Engineer: The target is a DUF3237 domain-containing protein from Pseudomonas.

Target sequence: MSQAHLKDLIHHNEPGNSKATGTFTVSLDGAPFPLPPEKRLDFEKHLGDEFSETRWIGRRVGEQPDANYQAVVLTISDSVPDGTHQVTYFGDVTVTYALVKNNLIVGYEAREGELTLTSDRTSGQEHIYGTFTNCRMVQDGAPQNEFRMSGTYDLKDVHIIP

Starting minibinder: QSPESKEFWKRVKEIREDPSIKTNRKRLKRLVALFEKYEKYLTPEESQKMQLILYDQKKKVYIARKNGIDDDDDDN

Predicted structure:
């Protein structure tokens, strides 16, 4: 993913429009860095335009001293039904790990893995939950650098339903 | 520029122009597979250029889907 796309992906809309409640757990296996403590969860339905589909975006934002910033990002096209899906590079279900240090973003994109999705809208609120499992995270521009990532997510949009 | 990088860009052009690839989704899958195979031979600048090409191709998949064109081809 390009620096511009990574920057856009981790610096979403105004915080009040995307802040979420719920849980988002992450396990790193073979990563050269620890997972920072969770600072914020985001969840939004990003409306499509002439060039992009409408999609759900979930983020776990971690932050460390010295302006280090970390985001785990799930992107799920609104055309994806409930069930089990393959996580693919440039697919309908994607998983990204972004590490920001000194205004440089180091991005890892899942090249394989599985994501389970359940969506629940009975209350009129966007709610998604499930797992992502054994995602092979490959560094942009340095494919020899990879690790495995798994986790769970249970995210509710914090917006007022009209 | 390495010989692998020269071969990569030749094959990118071939896939983008191949009339036997029937759907935008198949073309995207082919380009992604090619990029994954050659990525280690590319400079960071070449990798970024290819990622822009992949985003453009993904955009074509979405445009086709929005216009009601069947761009899902289940060949696997």
């Amino acid at each position: 993913m390009s620096q511009a796309h990574l920057k856009d992906l981790i610096h979403h809309n105004e915080p009040g429009n995307s802040k979420a409640t719920g849980t988002f757990t992450v396990s790193l296996d073979g990563a050269p860095f620890p997972l920072p403590p969770e600072k914020r969860l985001d969840f939004e339905k990003h409306l499509g335009d002439e060039f992009s589909e409408t999609r759900w975006i979930g983020r776990r934002v971690g932050e460390q001293p010295d302006a280090n910033y970390q985001a785990v990002v799930l992107t799920i096209s609104d055309s994806v039904p409930d069930g089990t899906h393959q996580v693919t590079y440039f697919g309908d279900v994607t998983v990204t790990y972004a590490l920001v240090k000194n205004n440089l973003i180091v991005g890892y994109e899942a090249r394989e893995g599985e994501l389970t999705l359940t969506s629940d809208r009975t209350s009129g609120q966007e709610h998604i939950y499930g797992t992502f499992t054994n995602c092979r995270m490959v560094q942009d521009g340095a494919p020899q650098n990879e690790f495995r990532m798994s986790g769970t997510y249970d995210l509710k949009d914090v917006h007022i339903i009209p | 520029q390495s010989p692998e990088s020269k071969e990569f860009w030749k094959r990118v052009k071939e896939i983008r122009e191949d009339p036997s690839i029937k759907t935008n989704r198949k073309r995207l899958k082919r380009l992604v597979a090619l990029f994954e195979k050659y990525e280690k031979y590319l400079t960071p600048e070449e990798s970024q250029k290819m990622q822009l090409i992949l985003y453009d191709q993904k955009k074509k998949v979405y445009i086709a889907r929005k216009n009601g064109i069947d761009d899902d081809d289940d060949d696997n």

All structures and binding effects discussed here are computed, not measured.

Does E39D+K40R improve the binder's predicted fit with the target?

Analyst: No, predicted binding is about the same, so the starting design remains the incumbent. Both swaps sit in helix 2 and preserve charge. The shorter D39 still forms a salt bridge with target R111 and rests against target P143, while R40 only grazes that proline, as the lysine does.

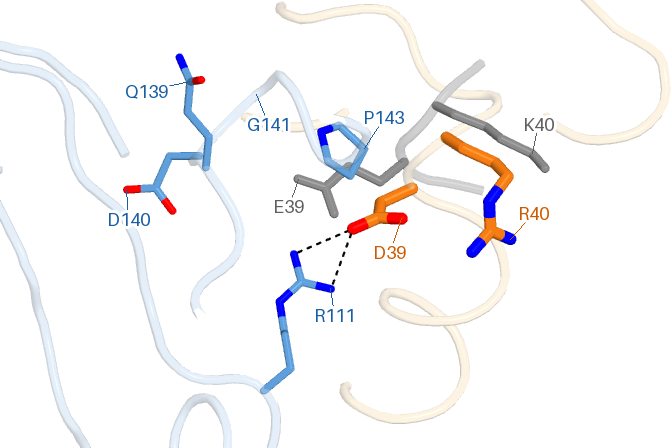
E39D+K40R near target R111, D140 and P143, with old side chains in gray, new ones in orange and target residues in blue. The close-ups each come from a single predicted structure, whose polar contacts are dashed; only those that persist from model to model count as bonds in the text.

Engineer: Could E36I+S47T cost the binder some of its modelled grip?

Analyst: No, the predicted grip tightens, and this variant becomes the incumbent. In helix 2, I36 gives up the glutamate's salt bridge to target R111 and its contact with target Y89, but still lies against the arginine. In helix 3, T47 settles onto target G141, which the serine hardly reaches. Binder Q51 and L54 gain packing on target D140 and Y89 respectively, while binder R65 loses its salt bridge to target D92. Closer packing may outweigh the lost charge pairs, though neither swap can be credited alone.

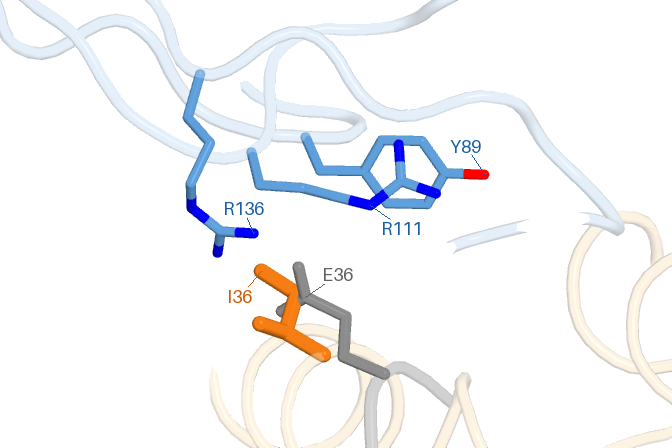
E36I with target Y89, R111 and R136.

Engineer: True or false: P44L+Q48I is predicted to make it a weaker binder.

Analyst: False; computed binding barely shifts, and the incumbent stays. In helix 3, position 44 only brushes target G141 as either proline or leucine, and position 48 has no lasting contact either way. The added hydrophobic surface seems to find little to cover.

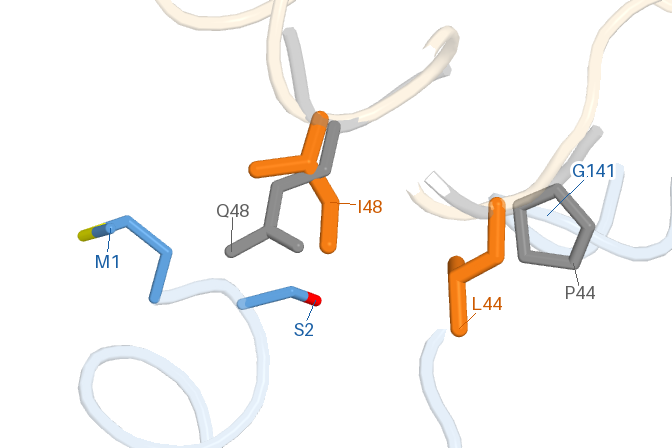
P44L+Q48I with target M1, S2 and G141.

Engineer: Sort E39L+K58R into one of three predicted bins: stronger binder, weaker binder, or no change.

Analyst: Weaker binder, by a wide predicted margin, so it is dropped. The variant has no reliable docked arrangement, leaving only the old contacts to reason from. Leucine cannot replace binder E39's salt bridge to target R111. K58, in helix 3, lies against target F51 and F90, pairs with E53 and hydrogen-bonds to the G91 backbone. Arginine keeps the charge, but its broader tip may fit poorly there. Either swap could be responsible.

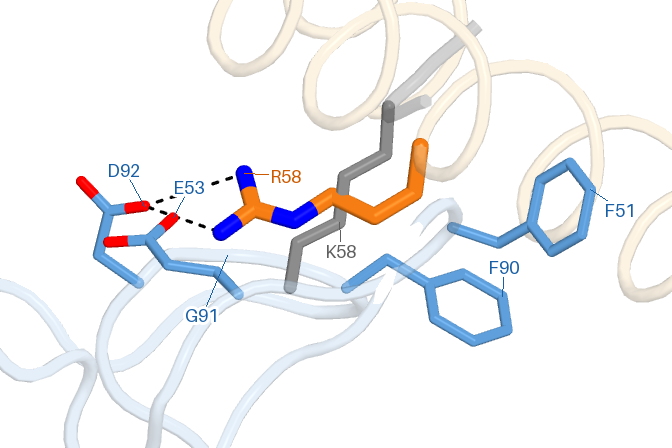
K58R with target F51, E53, F90, G91 and D92.

Engineer: How would predicted binding shift if the binder took on E39S+Y55D?

Analyst: It would likely weaken sharply, and the incumbent holds. Again the binder cannot be placed with confidence. Serine lacks the charge and reach to pair with target R111. In helix 3, the incumbent's Y55 hydrogen-bonds to target E50 and leans on F51, so aspartate would remove a ring and put a negative charge near an acid. Both are plausible causes.

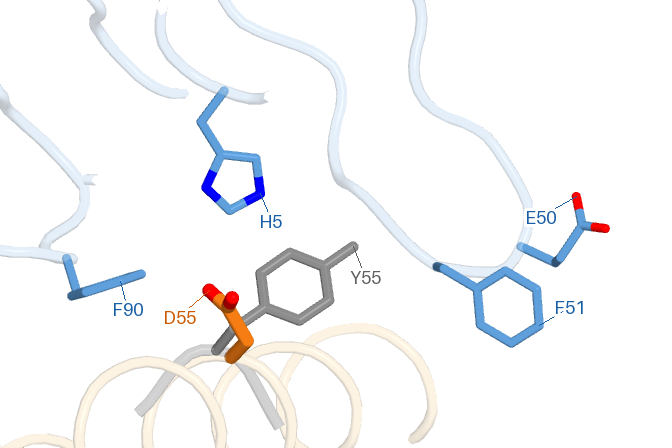
Y55D with target H5, E50, F51 and F90.

Engineer: Does V32I+K58M improve the modelled complementarity?

Analyst: No, predicted binding worsens greatly, and neither swap is kept. In helix 2, I32 adds target F90 to the valine's contact with Y89. M58 still touches F90, but loses F51, the E53 salt bridge and the hydrogen bond to G91. Binder T47 and Q51 also let go of target G141 and D140, despite new contacts farther along helix 3. Methionine mimics lysine's greasy stem without its charged tip, which may be the problem, though I32 could contribute.

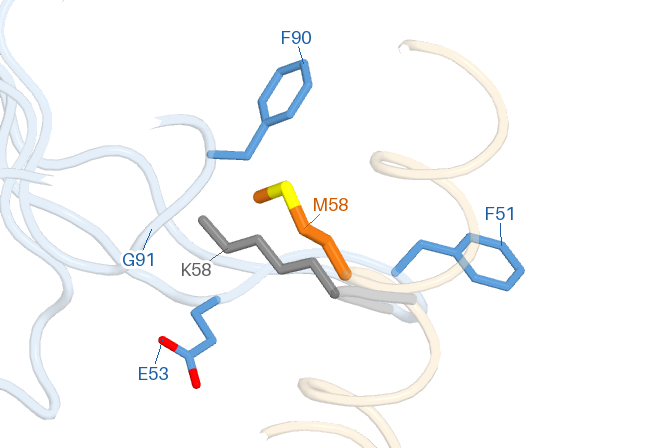
K58M with target F51, E53, F90 and G91.

Engineer: Could E39R+K59F loosen the predicted grip?

Analyst: Yes, it loosens drastically in the prediction, with no dependable bound structure, so the incumbent stands. R39 would face target R111 with a like charge where there was a salt bridge. F59, in helix 3, replaces a flexible lysine lying on target F51. Repulsion is a natural suspect, but the two effects are not separated.

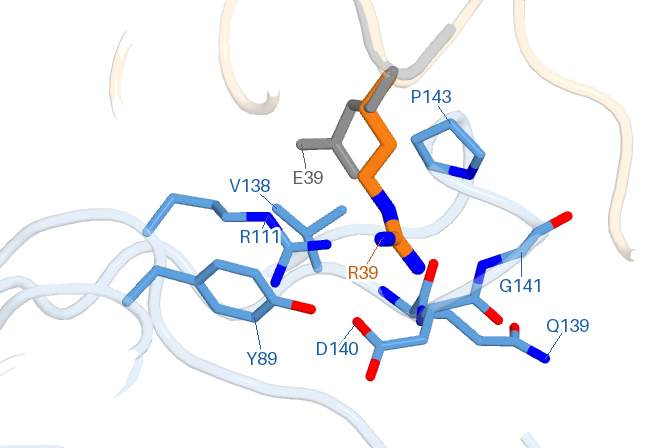
E39R, with the variant laid onto the earlier design's pose, near target Y89, R111, D140 and P143.

Engineer: True or false: E39D+K40Q weakens the computed binding.

Analyst: True, it is predicted to be much weaker and is set aside. Yet D39 keeps its contacts with target R111 and P143, and Q40 skims P143 as before. Binder Q51 and L54 do lose their packing on target D140 and Y89, but the contacts hardly explain so large a drop. E39D was tolerated alongside K40R in the starting design, so the difference could lie with position 40 or the changed background.

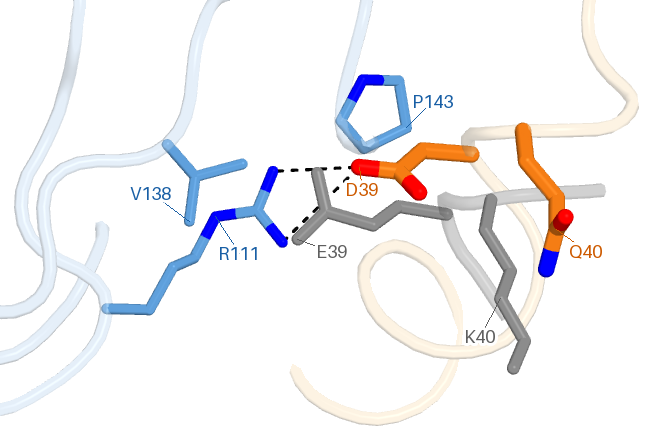
E39D+K40Q with target R111, V138 and P143.

Engineer: Which predicted bin takes Q48I+Y62M: stronger, weaker or no change?

Analyst: No change in expected binding, and so no new incumbent. Position 48 still has no steady partner. In helix 3, M62 keeps the tyrosine's contact with target F51 and loses the one with S52, while binder R65 regains its salt bridge to target D92. A flexible hydrophobic side chain appears able to stand in for this ring.

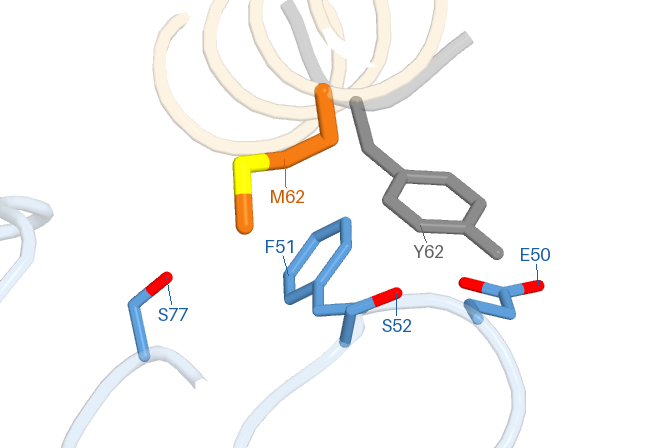
Y62M with target E50, F51, S52 and S77.

Engineer: What would V32F+Q51V do to modelled binding?

Analyst: It would likely weaken it severely; no trustworthy complex emerges, and the variant is discarded. Binder V32 sits against target Y89, where phenylalanine may be too bulky. Binder Q51, in helix 3, hydrogen-bonds to target Y89 and D140, which valine's side chain cannot do. Both swaps thus disturb the surroundings of the same tyrosine.

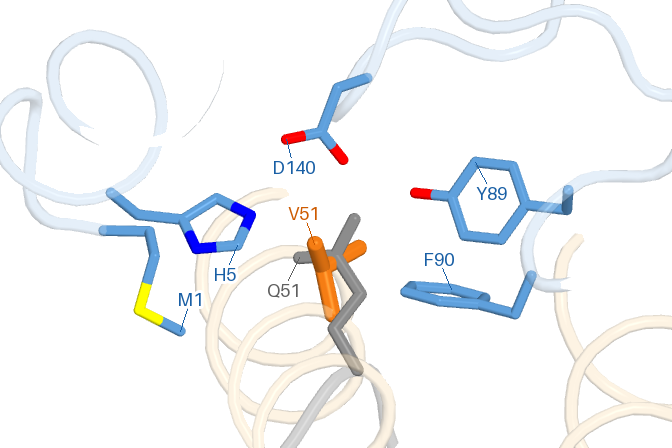
Q51V with target M1, H5, Y89, F90 and D140.

Engineer: Does S20K+R25L give a better predicted match to the target?

Analyst: Yes, predicted binding improves, making this the incumbent. Loop position 20 has no steady target contact before or after. In helix 2, L25 abandons the arginine's salt bridge to target D92. Binder R65 takes up that partner and loses its hydrogen bond to target S79. Perhaps one arginine suits D92 better than two competing ones, but the R65 bridge has returned before without any gain, so the contacts leave this improvement largely unexplained.

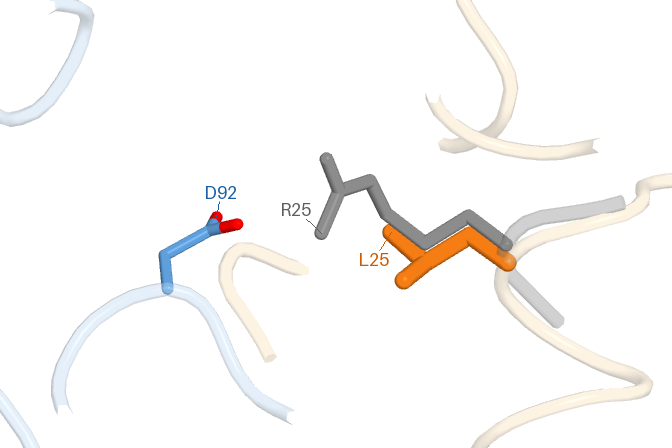
R25L with target D92.

Engineer: Could F35Y+K59P cost some of the expected grip?

Analyst: Yes, the modelled grip is far looser, and the incumbent is retained. Y35, in helix 2, rests on target Y89 just as phenylalanine does, while P59 nearly loses the lysine's contact with target F51. Binder T47 leaves target G141, and binder E39 comes close to the like-charged target D140. Proline lacks a backbone NH and may distort helix 3, although the new hydroxyl on Y35 cannot be ruled out.

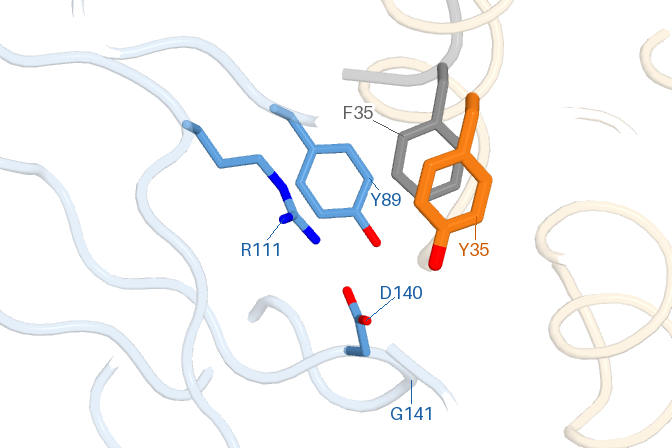
F35Y with target Y89, R111, D140 and G141.

Engineer: True or false: E39I+Q51L is predicted to bind more weakly.

Analyst: True, far more weakly in the model, with no convincing placement, so it is not carried forward. I39 cannot form the salt bridge to target R111. L51 might preserve the glutamine's packing on target F90, but not its hydrogen bonds to Y89, D140 and the M1 backbone. Similar size is apparently not enough when both polar groups go.

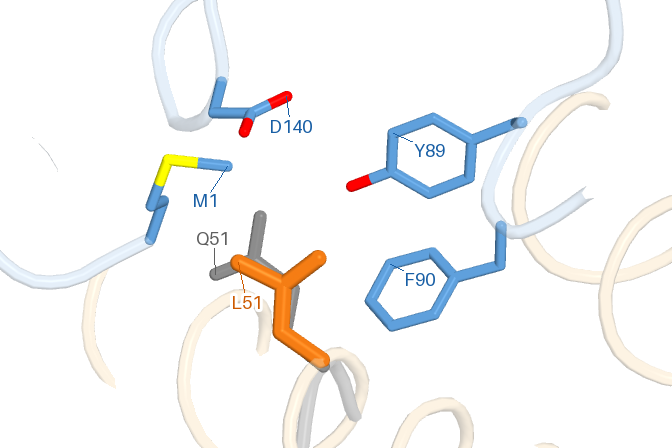
Q51L, with the variant laid onto the earlier design's pose, near target M1, Y89, F90 and D140.

Engineer: Where does the prediction put V32F+N76E: stronger, weaker or unchanged?

Analyst: Much weaker, by prediction, with no credible docking, and the incumbent remains. Binder N76 ends the chain and has no steady target contact. That points suspicion at F32, especially as both variants containing it lose their footing. Its ring probably crowds target Y89, where valine fits.

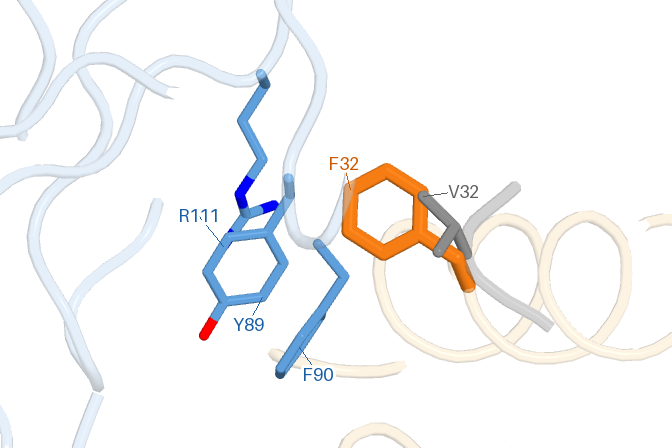
V32F with target Y89, F90 and R111.

Engineer: How would computed binding move with Y55S+K59L?

Analyst: It would probably not move, so the incumbent is kept. Binder Y55 now only brushes target F90, and serine does likewise. L59 lies against target F51 as the lysine's stem does. This suggests that neither the ring at 55 nor the charge at 59 is essential in this design.

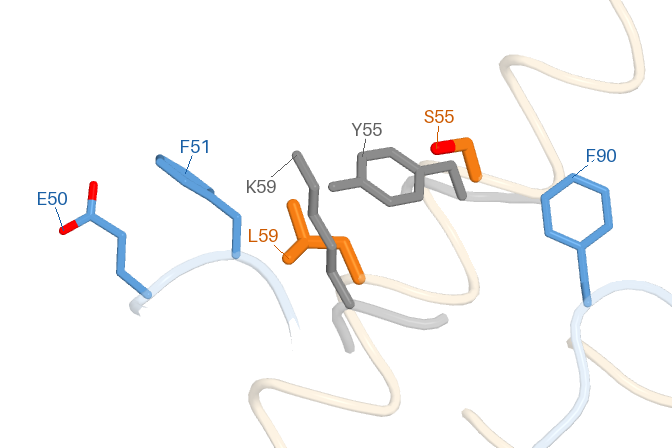
Y55S+K59L with target E50, F51 and F90.

Engineer: Does R65Y+K66Y improve the modelled fit?

Analyst: No, predicted binding falls steeply, and the swaps are rejected. In helix 3, Y65 loses the arginine's salt bridges to target E53 and D92 and finds no replacement. Y66 leans on target E50 instead of hydrogen-bonding to its backbone. Binder K58 gains a hydrogen bond to the target F90 backbone, but removing two positive charges beside this acidic patch probably costs more.

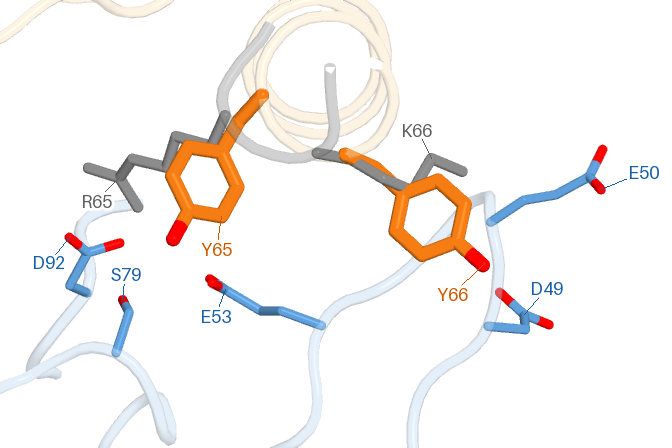
R65Y+K66Y with target D49, E50, E53, S79 and D92.

Engineer: Which design comes out best overall?

Analyst: The one carrying S20K+R25L+E36I+S47T. It is predicted to bind far better than the starting design, with a confidently modelled interface.

Final sequence: QSPESKEFWKRVKEIREDPKIKTNLKRLKRLVALFIKYEKYLTPEETQKMQLILYDQKKKVYIARKNGIDDDDDDN

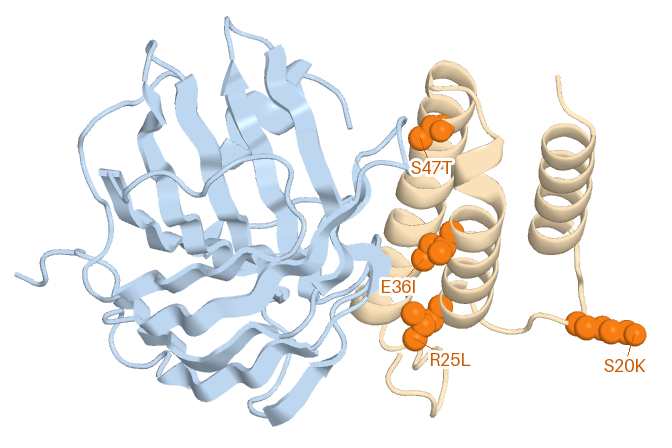
The final complex, with the target in pale blue, the binder in pale orange and the side chains that differ from the start as orange spheres.

Engineer: What does this target want from a binder?

Analyst: The predictions favor hydrophobic cover over target Y89 and F90, flanked by matching charges. Binder V32, F35 and L54 supply that cover, with a compact side chain preferred at 32. Binder Q51 adds hydrogen bonds to target M1, Y89 and D140. On one flank, the favored design sets an acid at 39 and an isoleucine at 36 against target R111, with T47 on target G141. On the other, binder K58 lies on target F90 and bonds to the G91 backbone, while binder R65 and K66 meet the acidic loops bearing E50, E53 and D92. Target F51 takes nonpolar contact from binder positions 59 and 62, where leucine and methionine, respectively, are tolerated. Binder positions 44 and 48 seem to offer little.

Since the swaps come in pairs, the cautions are inferences. The predictions argue against removing the acid at 39, making 51 hydrophobic, replacing K58, stripping the positive charges from 65 and 66 together, or placing a bulky ring at 32, an aspartate at 55 or a proline at 59.